Side-chain swaps in a nanobody against microsporidian ribosomal protein L27

The target is 60S ribosomal protein L27 from Microsporidia, and the binder is a 112-residue nanobody.

Target sequence: MLFEENTIVVVLKGRFAGKKGIVVSVSEDKNRYTVIGIEKMPKPVKEDMNEKLKQKFLKMKTFIKTYNGGHILATRFKSDIKLSGIDFAKLTSAEERKKVSELVKNTFDNAIKQKKSPWLFSKLKI

Starting nanobody: EVQLVESGGGLVQAGGSLRLSCVASGISVSGRALAWYRQPPGNERDWVATIHQSRLLYADSVKGRFTVSRDNAKNTLYLQMNSLEPEDTATYYCWDILNNIWGQGTLVTVSS

Every structure and outcome here is a computed prediction that has not been tested at the bench. Numbering runs sequentially along each chain, without an antibody numbering scheme.

The starting design covers target strand residues V10, G18 and L73, the loop from L12 to A17, and the C-terminal tail. In the binder's CDR3, W95 rests on target G18 and L124, I97 on target V10 and L73, and L98 on target L73 and T75. From CDR2, T50 and L57 meet target L12, and R55 meets target G70. CDR1's A33 touches target L73.

The binder's framework also takes part. Y37 hydrogen-bonds to the target backbone at A17 and G18, W47 lies against target K13 and A17, and R45 and W102 reach the tail. Binder K63 sits near the like charge of target K13. Each mutant is compared with the working design, meaning the best one up to that point.

1. The mutant with L57->V, W95->Q and L98->N shows poorer predicted binding, so the starting design stays. It has no reliable placement on the target. The swaps shorten the side chain on target L12 and put polar amides where W95 and L98 made nonpolar contacts. Lost hydrophobic packing is a plausible cause, though no single swap can be blamed.

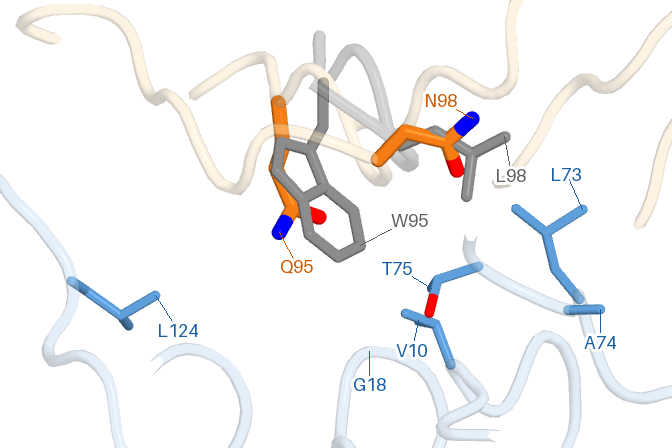
Binder swaps L98->N and W95->Q near target G18, L73, T75 and L124, with old side chains gray, new ones orange and target residues blue. In every panel, a dashed line is a polar contact in that particular model; the description keeps to bonds found in a majority of the models.

2. With L98->I and N100->E, the computed affinity rises, and both swaps are carried forward. Binder N100 only brushed target K123 and L124, whereas E100 forms a salt bridge with target K20 and packs against L124. Binder I98 keeps target L73 but gives up T75. An acid suits this lysine-rich patch and is the likelier contributor, although the swaps are not separated here.

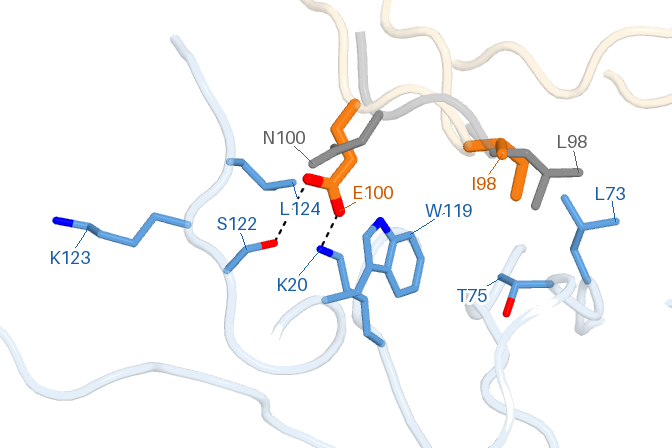
N100->E and L98->I with target K20, L73, T75, K123 and L124.

3. The binder bearing R55->H is predicted to stick less well than the working design, which keeps its arginine. In CDR2, R55 lies against target G70 and hydrogen-bonds to its backbone. The shorter histidine may miss that bond or fit awkwardly, but the mutant's pose is too uncertain to tell.

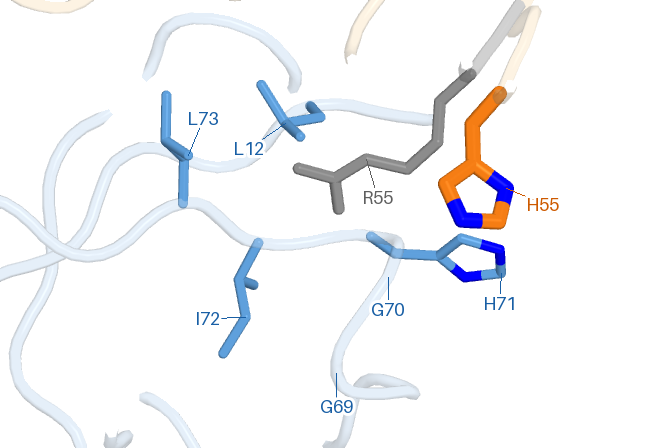
R55->H beside target G70 and H71.

4. The expected effect of I97->F is that binding gets much stronger, and this mutant becomes the working design. In the middle of CDR3, I97 reached only target V10, while the phenyl ring covers target V10, L12 and G18. Glycine has no side chain, so it plausibly leaves room for a flat ring beside the two aliphatic residues. Elsewhere, binder H52 gains packing on target L12, E100 gains a backbone hydrogen bond to target K123, and R55 loses its bond to target G70.

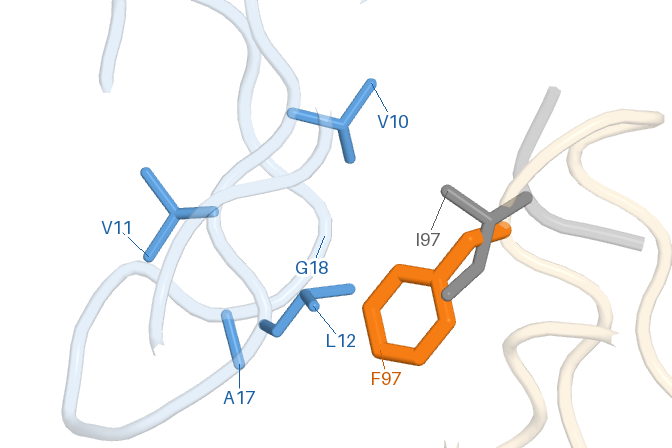
I97->F with target V10, L12 and G18.

5. With F97->T, the binder is modelled to bind less avidly, so F97 stays. Threonine holds on to target V10 but reaches neither L12 nor G18, and binder Y37 stops packing against target A17. A new contact between binder I98 and target I126 does not compensate. Like isoleucine, threonine seems too small to span the patch.

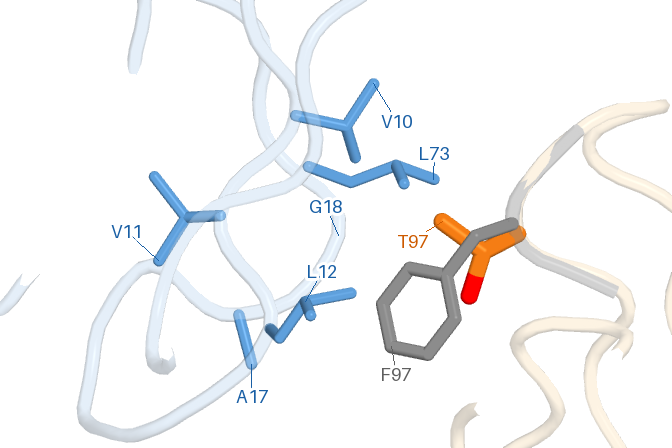
F97->T with target V10, L12, G18 and L73.

6. The mutant with T50->I, W95->V and F97->A shows far poorer predicted binding and is dropped. No convincing complex emerges. Alanine removes the ring at binder position 97, and isoleucine lacks the hydroxyl that lets T50 hydrogen-bond to the backbone of target L12. W95 was only grazing target G18 by now. The missing ring is a strong suspect, but the other swaps may contribute.

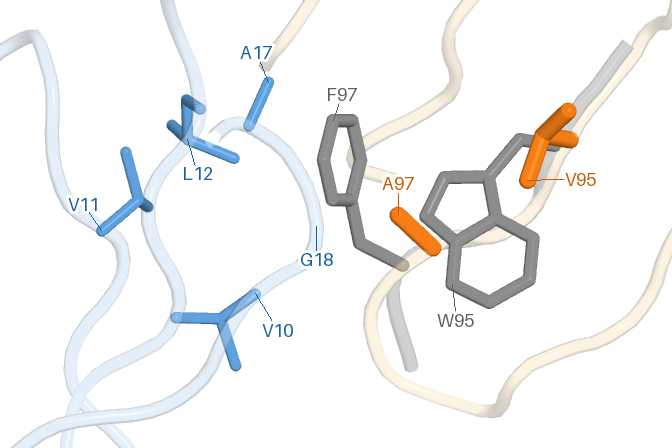
F97->A and W95->V laid onto the earlier design's pose, near target V10, L12 and G18.

7. With N99->Q, the computed affinity stays about where it was, and the swap is not kept. In CDR3, N99 skims target K123, L124 and I126. The longer glutamine settles against target I126, but that extra packing brings no clear benefit.

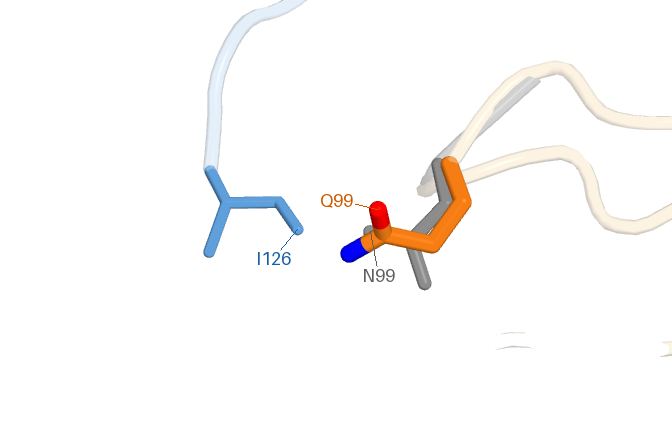
N99->Q next to target I126.

8. The binder bearing T50->E, L57->F and N99->L is predicted to stick far worse than the working design, and is discarded. It cannot be positioned with confidence. Binder T50 and L57 both sit against target L12, with L57 also on target H71. A charge and a bulky ring could fit badly beside that leucine, although their effects cannot be told apart from the change at 99.

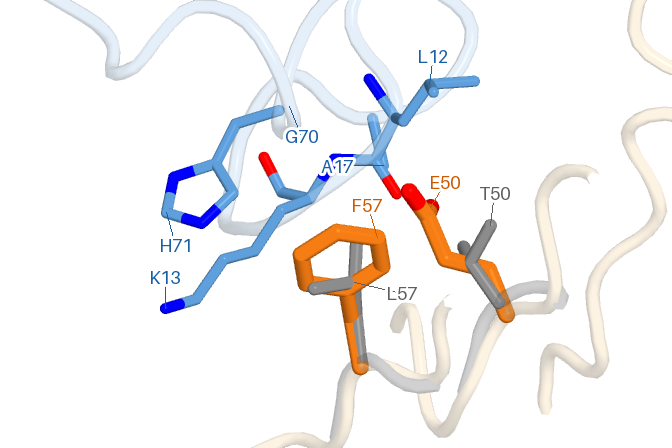
L57->F and T50->E laid onto the earlier design's pose, near target L12, K13 and H71.

9. The expected effect of H52->Y, F97->I and E100->N is that binding gets much weaker, so none is kept. The mutant finds no dependable pose. Besides enlarging the binder ring that rests on target L12, it reverses two earlier swaps, removing the phenyl group over target V10, L12 and G18 and the charge paired with target K20. Those reversals probably account for much of the fall.

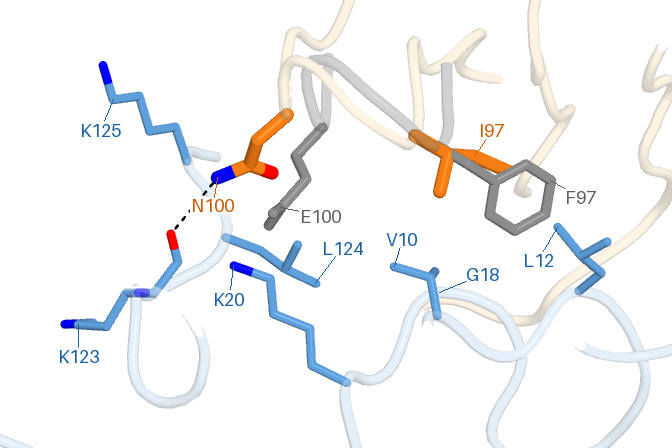
E100->N and F97->I with target V10, L12, G18, K20 and K123.

10. With R55->T, the binder is modelled to bind about as avidly as before, and the working design is unchanged. Threonine hardly reaches target G70, where arginine packed, and binder E100 loses its backbone bond to target K123. R55 had already lost its own hydrogen bond when F97 arrived, which may be why it is dispensable here, unlike in mutant 3.

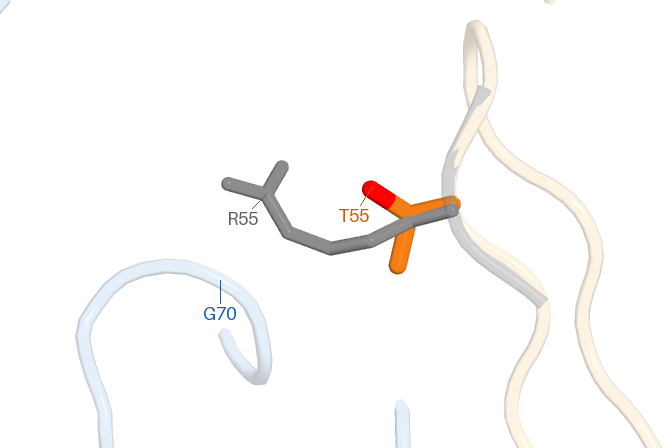
R55->T beside target G70.

11. The mutant with H52->Y, N99->L and I101->Y shows essentially unchanged predicted binding and is not adopted. Binder Y52 keeps the histidine's contact with target L12 and adds L73. Binder L99 meets target I126 and I98 firms up against target L73, while Y101 has no lasting contact. The added packing yields no net gain, but tyrosine at 52 and leucine at 99 look tolerable, making them less likely culprits in mutants 8 and 9.

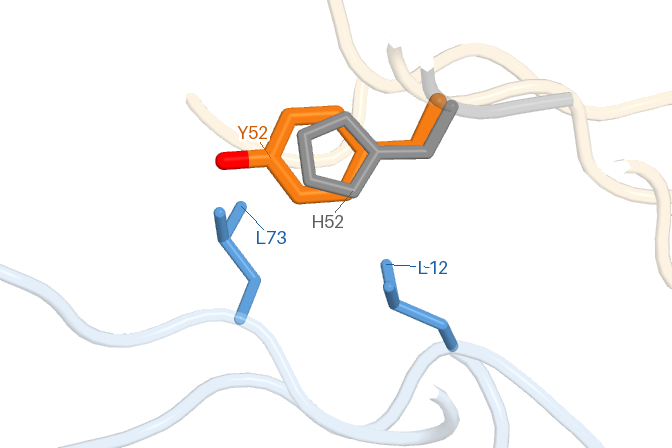
H52->Y with target L12 and L73.

12. With E100->D, the computed affinity falls, so glutamate stays. Aspartate has the same charge but is one methylene shorter. It loses the salt bridge to target K20 and the backbone bond to target K123, which it now only brushes. Binder H52 also leaves target L12, and new packing by binder W95 and I98 fails to make up the difference. The acid apparently needs glutamate's reach.

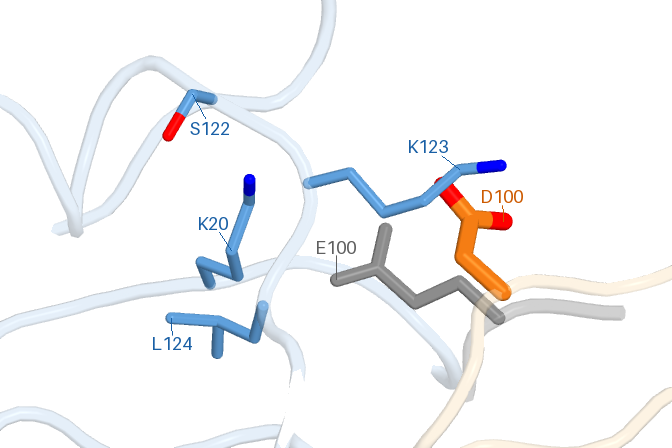
E100->D with target K20, K123 and L124.

13. The binder bearing T50->G, L57->I and F97->I is predicted to stick far worse than the working design, and is set aside. Its position on the target is unresolved. All three original binder residues touch target L12: glycine deletes the side chain at 50, isoleucine reshapes 57, and the ring at 97 is gone. Disturbing that whole cluster is a reasonable explanation.

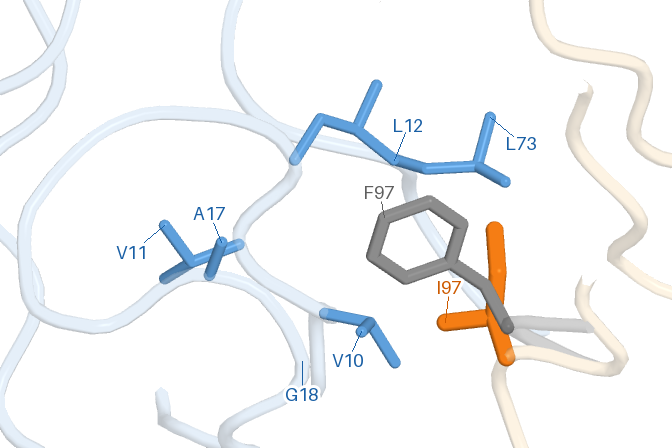
F97->I with target V10, L12, G18 and L73.

14. The expected effect of H52->I is that binding gets weaker, so histidine remains. Isoleucine packs against target L73 in place of L12, and binder R55 recovers its hydrogen bond to target G70. Tyrosine, which was tolerated, kept the L12 contact. That suggests a flat ring serves this CDR2 position better than a branched chain.

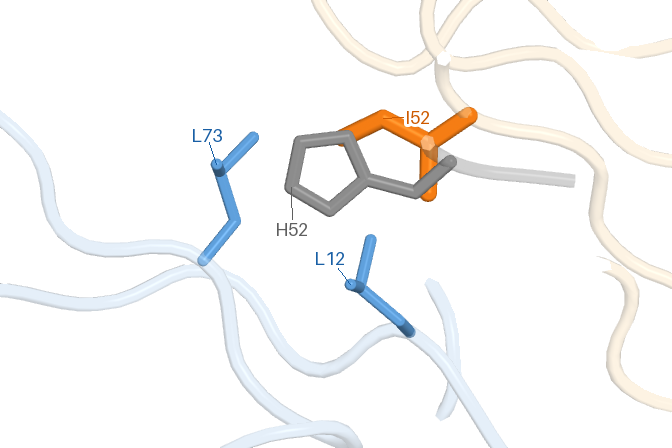
H52->I with target L12 and L73.

15. With I101->V, the binder is modelled to bind much as before, and the swap is left behind. Binder I101 only skims target K123, and valine makes no persistent contact. This end of CDR3 seems to contribute little.

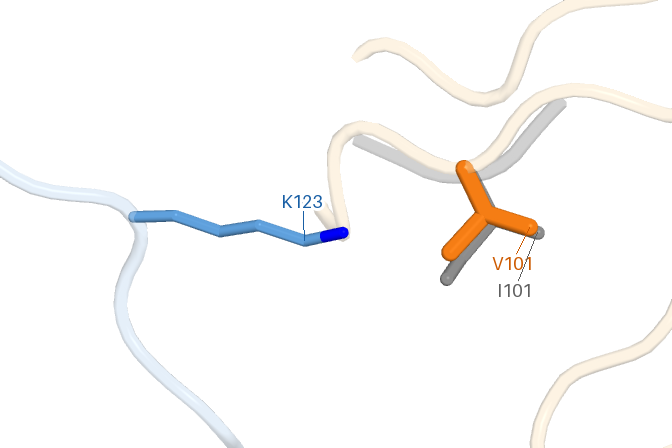
I101->V near target K123.

16. The mutant with A33->M, N99->F and E100->N shows poorer predicted binding and is not kept. The binder adopts a different pose. Its A33 lightly touched target L12 and L73, but M33 lies against target I86 and D87, and neither F99 nor N100 holds a steady contact. Losing the salt bridge to target K20, adding bulk at 33, or both could drive the move.

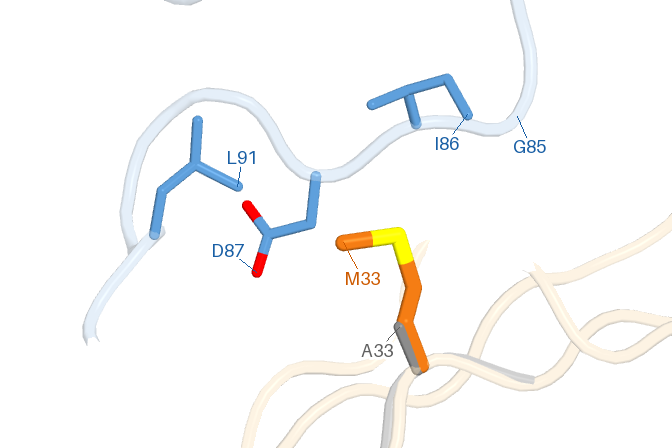
A33->M with the old binder laid onto the new pose, near target I86 and D87.

17. With H52->L, W95->T and N99->L, the computed affinity falls sharply, and the working design stands. Binder L52 only grazes target L12 and L73, T95 drifts out of contact, and L99 meets target I126. Binder Y37 loses its packing on target A17 and its bond to G18, and E100 loses its bond to target K123, despite small gains at binder R55 and F97. W95 may support its neighbors more than its own light contact suggests, but the lost ring at 52 is also a candidate.

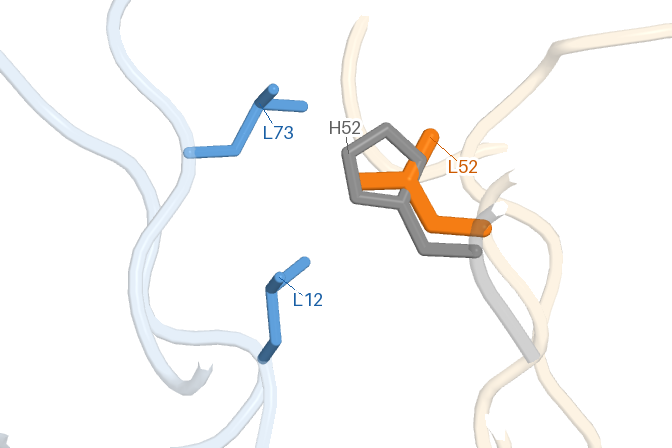
H52->L with target L12 and L73.

18. The binder bearing F97->S and I101->L is predicted to stick far worse than the working design, and is dropped. No trustworthy pose is found. A small, polar serine cannot cover target V10, L12 and G18 as the ring did. Since binder position 101 tolerated other changes, the swap at 97 is the probable cause.

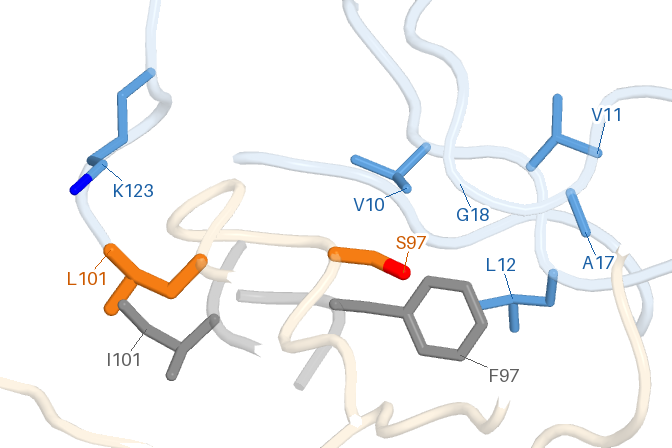
F97->S and I101->L with target V10, L12, G18 and K123.

19. The expected effect of R55->T, I98->L and N99->Q is that binding gets stronger, and all three are kept. Binder I98 barely reached target L73, whereas L98 packs against target L73 and I126 and makes backbone-to-backbone hydrogen bonds with target K125 and I126. Binder Q99 rests on target K125, R32 gains a bond to the backbone of target I126, and T55 just skims target G70. The swaps at 55 and 99 were each neutral alone, which points to the restored leucine, perhaps helped by its partners.

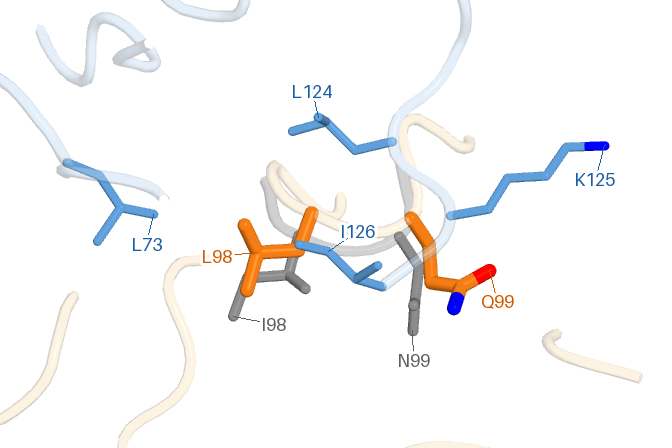
I98->L and N99->Q with target L73, K125 and I126.

That last mutant is the best design overall, with a confidently modelled interface and far better predicted binding than the start. Its net swaps are R55->T, I97->F, N99->Q and N100->E.

Final nanobody: EVQLVESGGGLVQAGGSLRLSCVASGISVSGRALAWYRQPPGNERDWVATIHQSTLLYADSVKGRFTVSRDNAKNTLYLQMNSLEPEDTATYYCWDFLQEIWGQGTLVTVSS

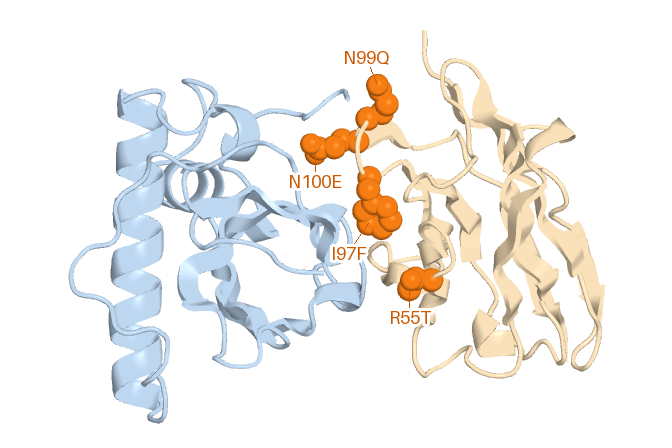
The final complex, with the target pale blue, the binder pale orange and side chains that differ from the start as orange spheres.

For this target, the predictions most clearly favor phenylalanine at binder position 97, spanning target V10, L12 and G18, and glutamate at 100, long enough to pair with target K20. Alongside those, they favor leucine at 98, lying between target L73 and I126 while its backbone bonds to the tail. Binder Y37 and W47 cover the target loop around A17, and T50 and L57 flank target L12, though none of these was varied alone. Position 52 appears to prefer a ring, while 99 and 101 are fairly forgiving, and 55 accepts threonine once F97 is present.

The predictions argue against smaller or polar side chains at 97, a shorter or neutral one at 100, and branched aliphatics at 52. Histidine at 55 also fared poorly in its one test. Every mutant that replaced T50, L57 or W95 lost ground, always in company with other swaps, so the cautious choice is to leave those three alone.